The target is a DUF995 domain-containing protein from Mesorhizobium.

Target sequence: MKALTLSILIVGLTTIPALSETMPKGAAPVTSADISSMFGGRTYTFKEKAANGKTVNISWFLGTDGKMLGYTGNGPSYAVGTWTASDGKLCVSNKWKGSWGESTSGDCQLWARDTKNPKKLYRAEITKGGDYTAYKPNLKVGDSISKEIEALKRKLK

Starting binder sequence: DEEDIREVARLAKEHGMSAHELMLLYSSTDGDAKAAIEELVEYIKRQGKESQKPLIRALEEVLRRMQ

The predicted pose of the binder on its target:
Amino acid sequence: MKALTLSILIVGLTTIPALSETMPKGAAPVTSADISSMFGGRTYTFKEKAANGKTVNISWFLGTDGKMLGYTGNGPSYAVGTWTASDGKLCVSNKWKGSWGESTSGDCQLWARDTKNPKKLYRAEITKGGDYTAYKPNLKVGDSISKEIEALKRKLK
Amino acid sequence: DEEDIREVARLAKEHGMSAHELMLLYSSTDGDAKAAIEELVEYIKRQGKESQKPLIRALEEVLRRMQ
């Protein structure tokens, strides 16, 4: 029998389960409702590492109406878009703008919590192989970035 | 110049760098496009891949025009 049959089985095995981040022991995905209540109406600030190894602080205001704003103070850059919550996922779809131009991006963060201690949260930054790490999100009630965004829009005109 | 920045974006995408990664790079240099492109070139050079030499040359030509 041909190696082609085995190749079909390998493709089927690698398409879904192998690409999921390994859930921490004793944890479960944060529900869609809990992600919505945790992040909705708040400014979420987190860090990402650029290709040059430097850290960039990113803020997302996640409106209760499903709209989002993004801001990074260095650059600076801003984003406009939408966000969604589903079981275990916080996703944005947005367009970033700055003096460097603009870029459209979509990104998801995976969120899990310990089933015995629901205050203990885990985040995986990128669905493409990021591992869950214990993580306490920096959340501020309300929109704490719109003033900076409006000032930046005027500078970019 | 805006045309140079668009050229860098096309070249970076051809190399497999996402638009998000490019945004992060520009942010990390406080919006200094020349510095961001210089750091991109150094990042690509550190990978040491022969297949990336045409990309390196193209980016260095953009840098030369931005003096």

All structures and binding effects described here are computed predictions, not measurements.

## Mutant 1: Met17Tyr

Met17Tyr leaves predicted affinity about level with that of the parent, the starting binder. Met17, in a binder loop, only grazes target Ala51, whereas tyrosine settles against it. Binder Glu39 meanwhile stops resting against target Asn52, so the gain and loss may cancel. The parent keeps Met17.

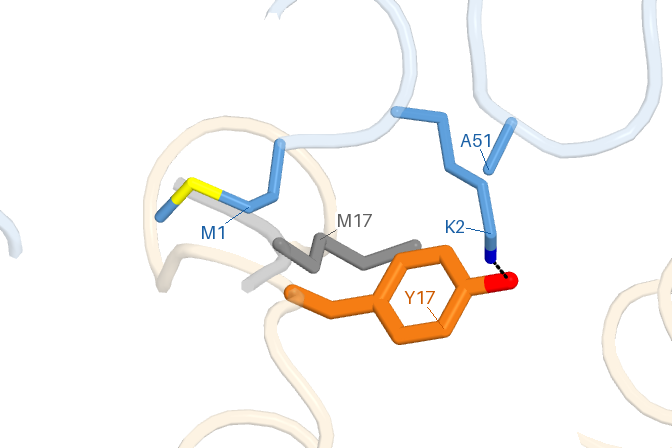
Met17Tyr with target Ala51, showing the old side chain in gray, the new one in orange and target residues in blue. Throughout, dashed lines are the polar contacts of just the one model drawn; the description keeps to bonds found in a majority of the models.

## Mutant 2: Tyr26Arg

The Tyr26Arg mutant underperforms in silico and is dropped. Tyr26, on binder helix 2, lies against Trp100 in a target loop. Arginine keeps that contact and adds a hydrogen bond to the Trp100 backbone, while binder His20 reaches target Ser105 and Asp107. The extra contacts do not pay off, perhaps because this spot beside the indole ring suits an uncharged, more hydrophobic side chain.

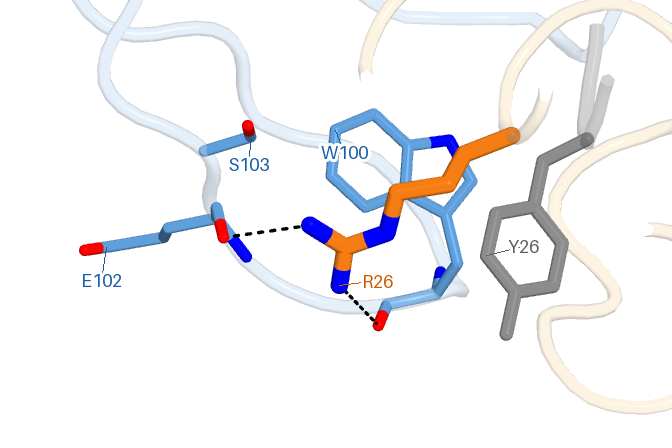
Tyr26Arg with target Trp100, Glu102 and Ser103.

## Mutant 3: Met23Trp

With Met23Trp, predicted affinity decreases. Met23, on helix 2, touches target Trp96 and Trp100. The new tryptophan touches both and also reaches target Ile58, but binder Ile5 loses Trp100. A flexible methionine probably adapts to this aromatic patch better than a large, rigid ring does. Met23 stays.

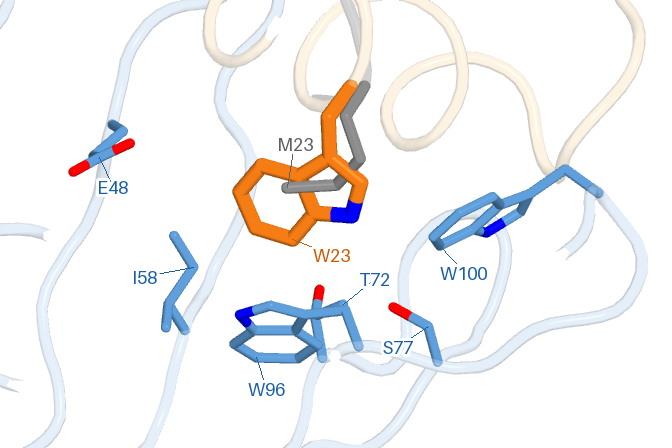
Met23Trp with target Ile58, Trp96 and Trp100, the old binder overlaid on the new pose.

## Mutant 4: Ala19Glu and Met23Tyr

Together, Ala19Glu and Met23Tyr are predicted to be harmful. Ala19, in the loop before helix 2, sits against target Ser103, while glutamate only skims the strand from Ser103 to Ser105. Tyrosine at 23 keeps methionine's contacts with target Trp96 and Trp100. A poorer fit at 19 or another rigid ring at 23 could be responsible, and this mutant cannot separate them. Neither is kept.

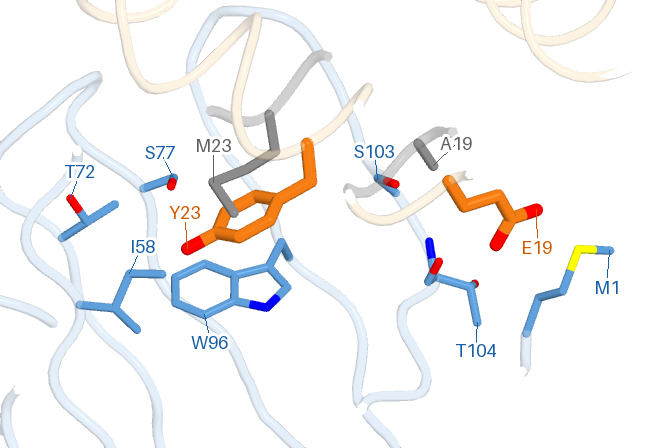
Ala19Glu and Met23Tyr with target Trp96, Ser103 and Thr104.

## Mutant 5: His20Ser

His20Ser lowers predicted affinity and is discarded. His20, on helix 2, lies against Glu48 on a target strand and hydrogen-bonds to it. The serine mutant yields no reliable model of the complex, so its contacts are unknown. Serine is plausibly too short to supply the same bond and surface.

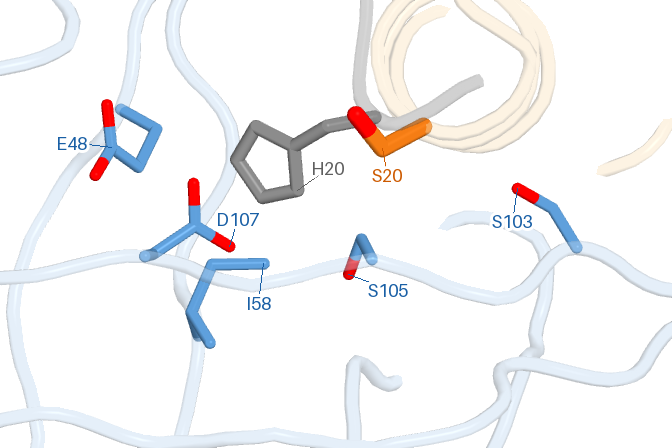
His20Ser with target Glu48, Ser103 and Ser105.

## Mutant 6: Tyr26Val

Tyr26Val is predicted to be harmless, though no better than the parent, which keeps Tyr26. Valine still meets target Trp100, and binder Met23 picks up target Ser77. Taken with the arginine result, this suggests that position 26 needs a hydrophobic surface but not necessarily a ring.

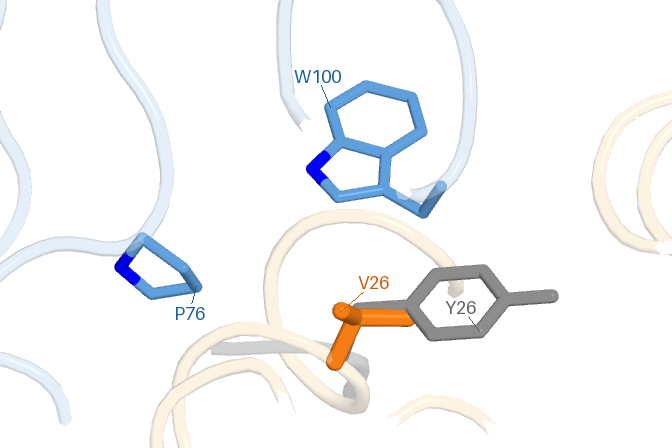
Tyr26Val with target Pro76 and Trp100.

## Mutant 7: Tyr43Phe

Predicted affinity hardly moves with Tyr43Phe. On binder helix 3, either ring rests against Ala51 in a target loop, and binder Met23 again gains target Ser77. The tyrosine hydroxyl appears to contribute little. The parent is unchanged.

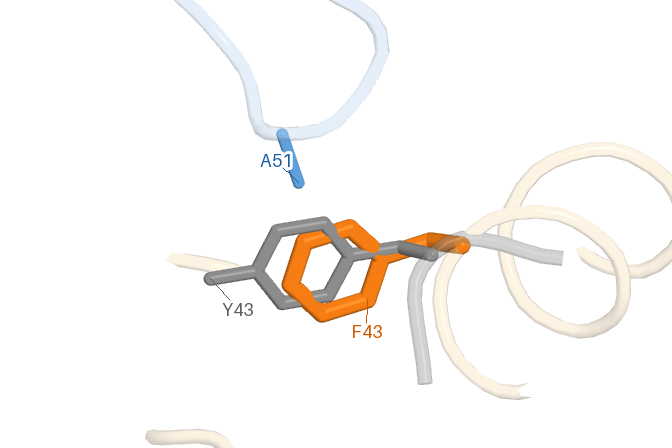
Tyr43Phe with target Ala51.

## Mutant 8: Leu25Val

Leu25Val performs about as well as the parent in silico. Leu25, on helix 2, contacts target Asn52, while the shorter valine contacts neighboring Ala51 instead. Binder Met23 also reaches target Ser77. This target loop seems to accept either aliphatic side chain, and Leu25 is retained.

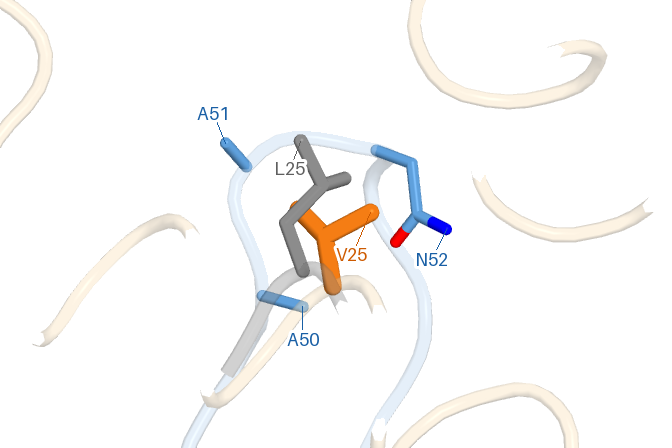
Leu25Val with target Ala50, Ala51 and Asn52.

## Mutant 9: Glu39Pro

The Glu39Pro substitution is predicted to be harmful and is not adopted. Glu39, on helix 3, hydrogen-bonds to target Asn52 and forms a salt bridge with target Lys54. Proline still touches Asn52 but makes neither bond. Binder Ser28 also loses target Lys54 and binder Tyr43 loses target Ala51, although binder Ile5 gains target Ser99. Proline lacks the backbone NH that a helix relies on, so distortion of helix 3 may matter more than the missing bonds.

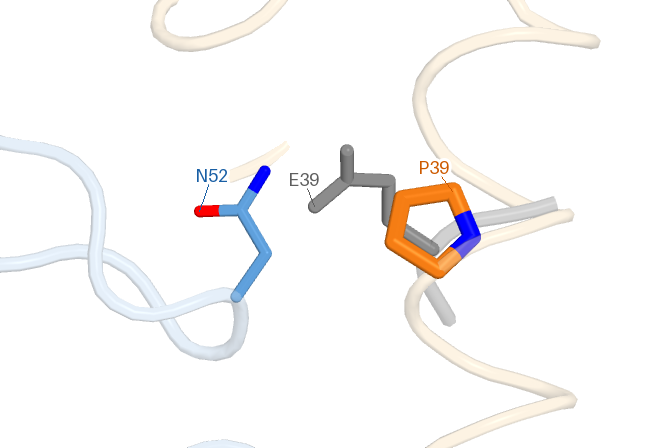
Glu39Pro with target Asn52, the old binder overlaid on the new pose.

## Mutant 10: Thr29Ile and Asp30Lys

Predicted affinity falls sharply with Thr29Ile and Asp30Lys, and both are rejected. In the parent, Thr29 at the end of helix 2 brushes target Asn52, and Asp30 in the following loop touches target Asn74. The mutant's placement on the target is too uncertain to give contacts. Reversing the charge at 30, near target Lys54, is one possible cause, but the isoleucine could equally be involved.

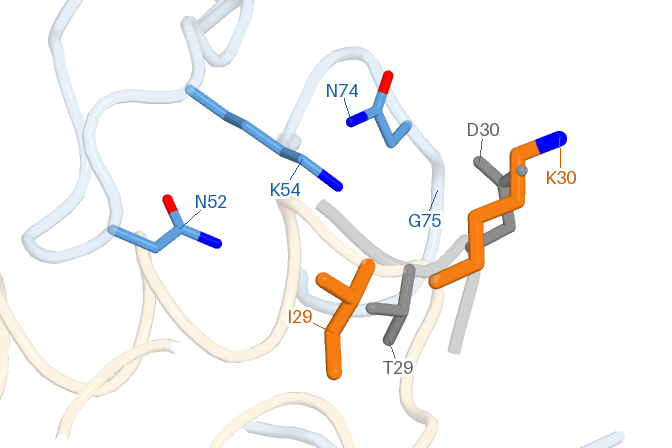
Thr29Ile and Asp30Lys with target Asn52, Lys54 and Asn74.

## Mutant 11: His20Tyr and Ser27Glu

The mutant carrying His20Tyr and Ser27Glu outperforms the parent in silico and replaces it. Both positions are on helix 2. Tyr20 preserves histidine's hydrogen bond and contact with target Glu48 and extends to target Trp96. Ser27 simply touches target Val56 and Thr72. Glu27 keeps those contacts, reaches target Asn74, and hydrogen-bonds to Thr72 and to the backbone of Asn74 and Gly75. A carboxylate is well suited to accepting bonds from a hydroxyl and from loop NH groups.

Binder Met23, Leu25 and Tyr26 also gain contacts, with target Ser77, Ala51 and Gly75 respectively. Binder Glu39 loses its hydrogen bond and salt bridge, which therefore look dispensable. Either substitution, or both, could account for the improvement.

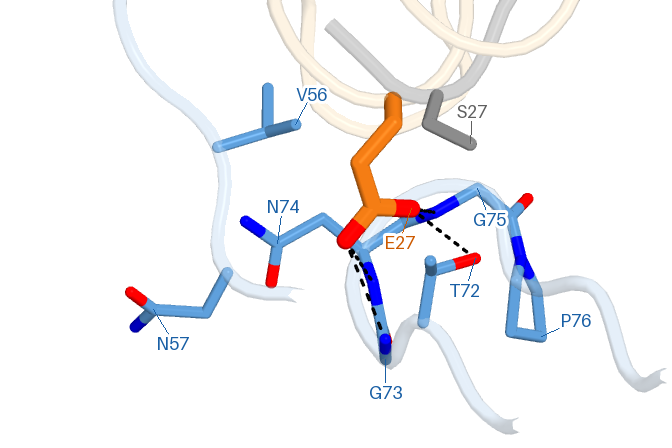
Ser27Glu with target Val56, Thr72, Asn74 and Gly75.

## Mutant 12: Ala9Phe and Leu24Phe

Adding Ala9Phe and Leu24Phe decreases predicted affinity. Ala9, on helix 1, has no consistent target contact, whereas Phe9 reaches target Trp100. On helix 2, Leu24 touches target Ala50 and Val56, while Phe24 keeps Ala50 and trades Val56 for Glu48 and Ile58. Binder Tyr20 loses its hold on Glu48, and binder Leu25 leaves target Ala51. The ring at 24 may crowd out Tyr20, though the effect of Phe9 cannot be separated. Neither goes forward.

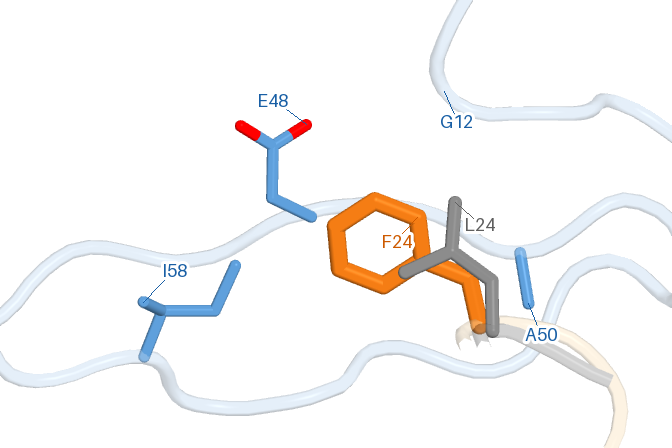
Leu24Phe with target Glu48, Ala50 and Ile58, the old binder overlaid on the new pose.

## Mutant 13: Asp30Glu

Asp30Glu brings a large increase in predicted affinity, and this mutant becomes the parent. Asp30 at this stage hydrogen-bonds to target Asn74, while glutamate lies against it without that bond. Farther away, binder Ala9 and Ala19 gain contact with target Trp100, and binder Ser18 hydrogen-bonds to target Ser103. The local contact does not explain so large a gain. Possibly the longer side chain, with the same charge, lets the rest of the binder seat better.

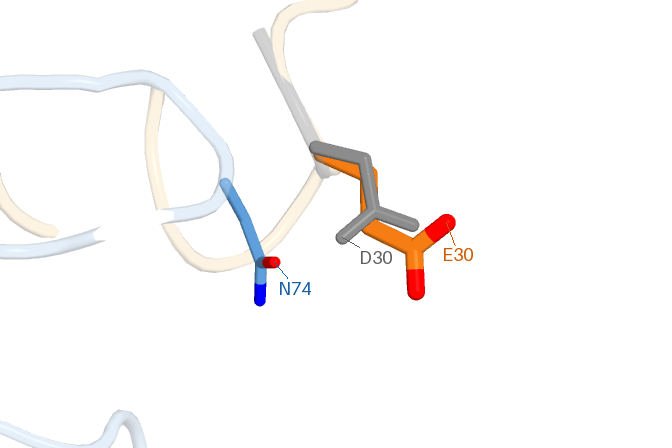
Asp30Glu with target Asn74.

## Mutant 14: Ser28Ala

Ser28Ala is predicted to be helpful and joins the parent. Ser28, on helix 2, hydrogen-bonds to target Asn52 and touches target Lys54. Alanine makes only glancing contact with target Ala50, Asn52, Lys54 and Val56, and binder Ala19 loses target Trp100. These contacts do not account for the gain. Alanine favors helices more than serine does and has no hydroxyl to desolvate, which may outweigh the lost bond.

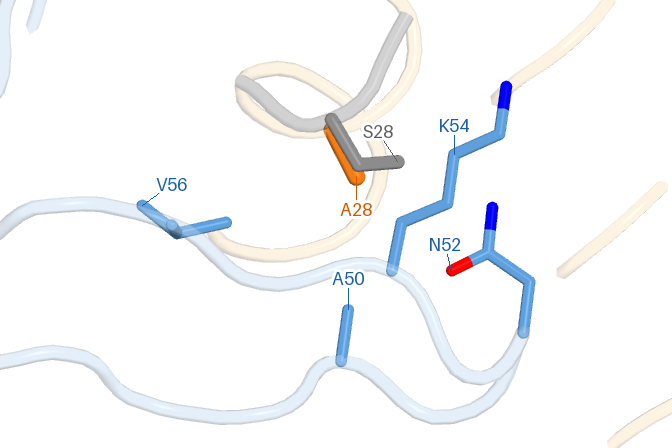
Ser28Ala with target Ala50, Asn52, Lys54 and Val56.

## Mutant 15: Ala19Glu

On its own, Ala19Glu underperforms the parent by a wide margin in silico. The backbone of Ala19 hydrogen-bonds to target Ser103. Glutamate touches Ser103 but loses that bond, and the binder shifts. Binder Leu25 gains target Ala51, but on helix 1, Glu2 loses target Ser99, and Arg6 loses both its bond to the Ser99 backbone and its contact with target Trp100. The loop probably needs a small residue to approach the target strand closely, and Ala19 remains. Glutamate here may also have contributed to the decline in mutant 4.

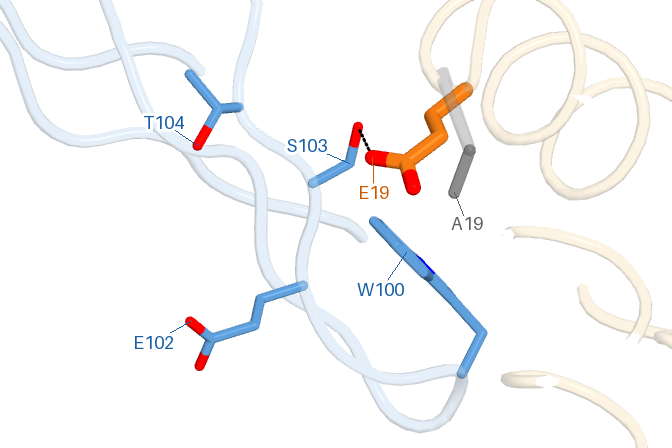
Ala19Glu with target Trp100, Glu102, Ser103 and Thr104.

## Mutant 16: Thr29Asn

Thr29Asn has little effect on predicted affinity, so Thr29 stays. Threonine grazes target Asn52, and asparagine grazes both Asn52 and target Lys54. Binder Leu25 gains target Ala51 and binder Glu39 recovers its hydrogen bond to Asn52, without evident benefit. Position 29 seems peripheral, at least for small polar residues.

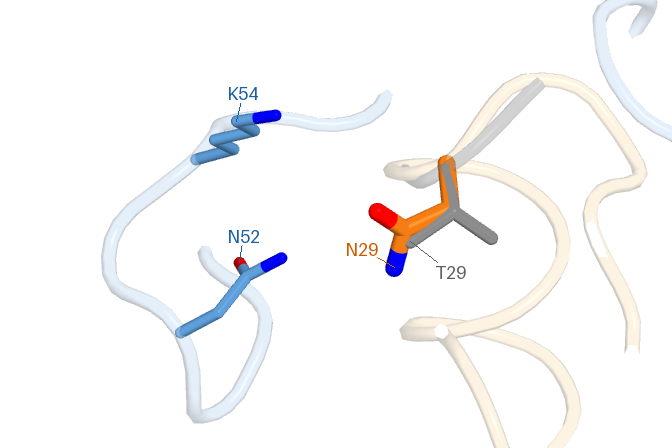
Thr29Asn with target Asn52 and Lys54.

## Mutant 17: Ala19Leu and Arg46Pro

The combination of Ala19Leu and Arg46Pro is predicted to be harmful. Leu19 touches target Trp100 but lacks alanine's backbone bond to target Ser103. Arg46, on helix 3, hydrogen-bonds to the backbone of target Ala51, whereas proline makes no lasting contact. The binder shifts, and although Leu25 gains Ala51, binder Ser18 and Tyr20 lose their bonds to Ser103, and Tyr20 leaves target Ser105. This fits a need for a small residue at 19, but a proline in helix 3 could also be responsible. Both are dropped.

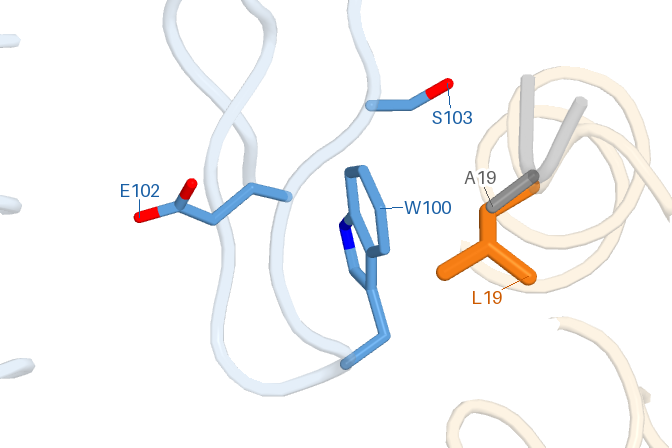
Ala19Leu with target Trp100, Glu102 and Ser103.

## Mutant 18: Glu2Asp

Glu2Asp is predicted to be neutral and is not kept. Glu2, near the start of helix 1, rests against target Ser99, which the shorter aspartate only just reaches. That contact appears to be worth little.

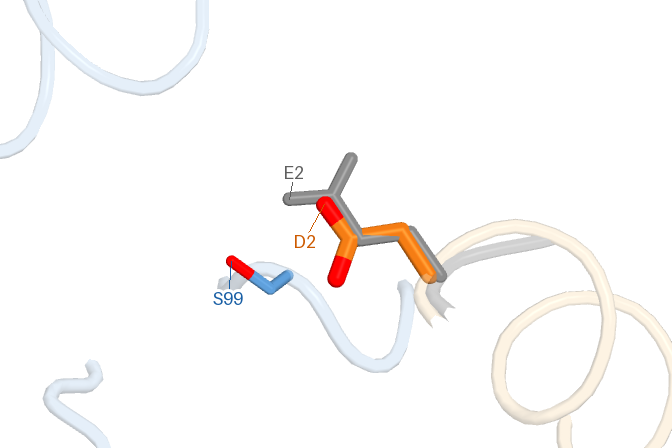
Glu2Asp with target Ser99.

## The resulting design

The best design is mutant 14, which carries His20Tyr, Ser27Glu, Ser28Ala and Asp30Glu. It far outperforms the starting binder in silico, and its interface is modelled with confidence.

Final binder sequence: DEEDIREVARLAKEHGMSAYELMLLYEATEGDAKAAIEELVEYIKRQGKESQKPLIRALEEVLRRMQ

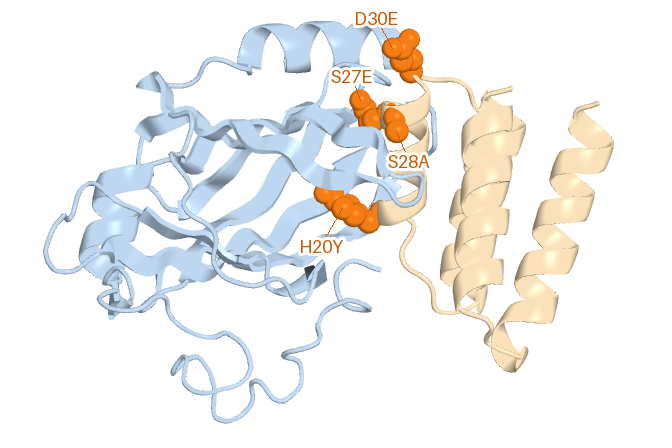
The final complex, with the target in pale blue, the binder in pale orange and the side chains that differ from the start as orange spheres.

## What the target wants from a binder

The predictions favor an interface carried by binder helix 2 and the loops on either side. At its hydrophobic center, flexible Met23 meets target Trp96 and Trp100, and Leu24 meets target Ala50 and Val56. Position 26 suits a hydrophobic residue, tyrosine or valine, against Trp100, which binder Ile5 and Arg6 also contact.

Around this center, the favored design has a hydrogen-bonding ring at 20 for target Glu48, and glutamate at 27 bonding to target Thr72, Ser77 and the Asn74–Gly75 backbone. Tyr20 and Glu27 are supported only as a pair. Glutamate at 30, beside target Asn74, gives the largest predicted gain from a single substitution, and alanine is preferred to serine at 28. A small residue at 19 appears to let binder residues 18 to 20 hydrogen-bond to target Ser103. Positions 2, 17, 25, 29 and 43 each tolerate the single substitution tried there.

The predictions disfavor glutamate at 19, serine at 20, tryptophan at 23, arginine at 26 and proline at 39. Leucine at 19, tyrosine at 23, phenylalanine at 9 or 24, isoleucine at 29, lysine at 30 and proline at 46 are also suspect, though each appears only in a double mutant. Added bulk or an extra hydrogen bond does not reliably raise predicted affinity, so a substitution is best judged by how the whole binder sits afterwards.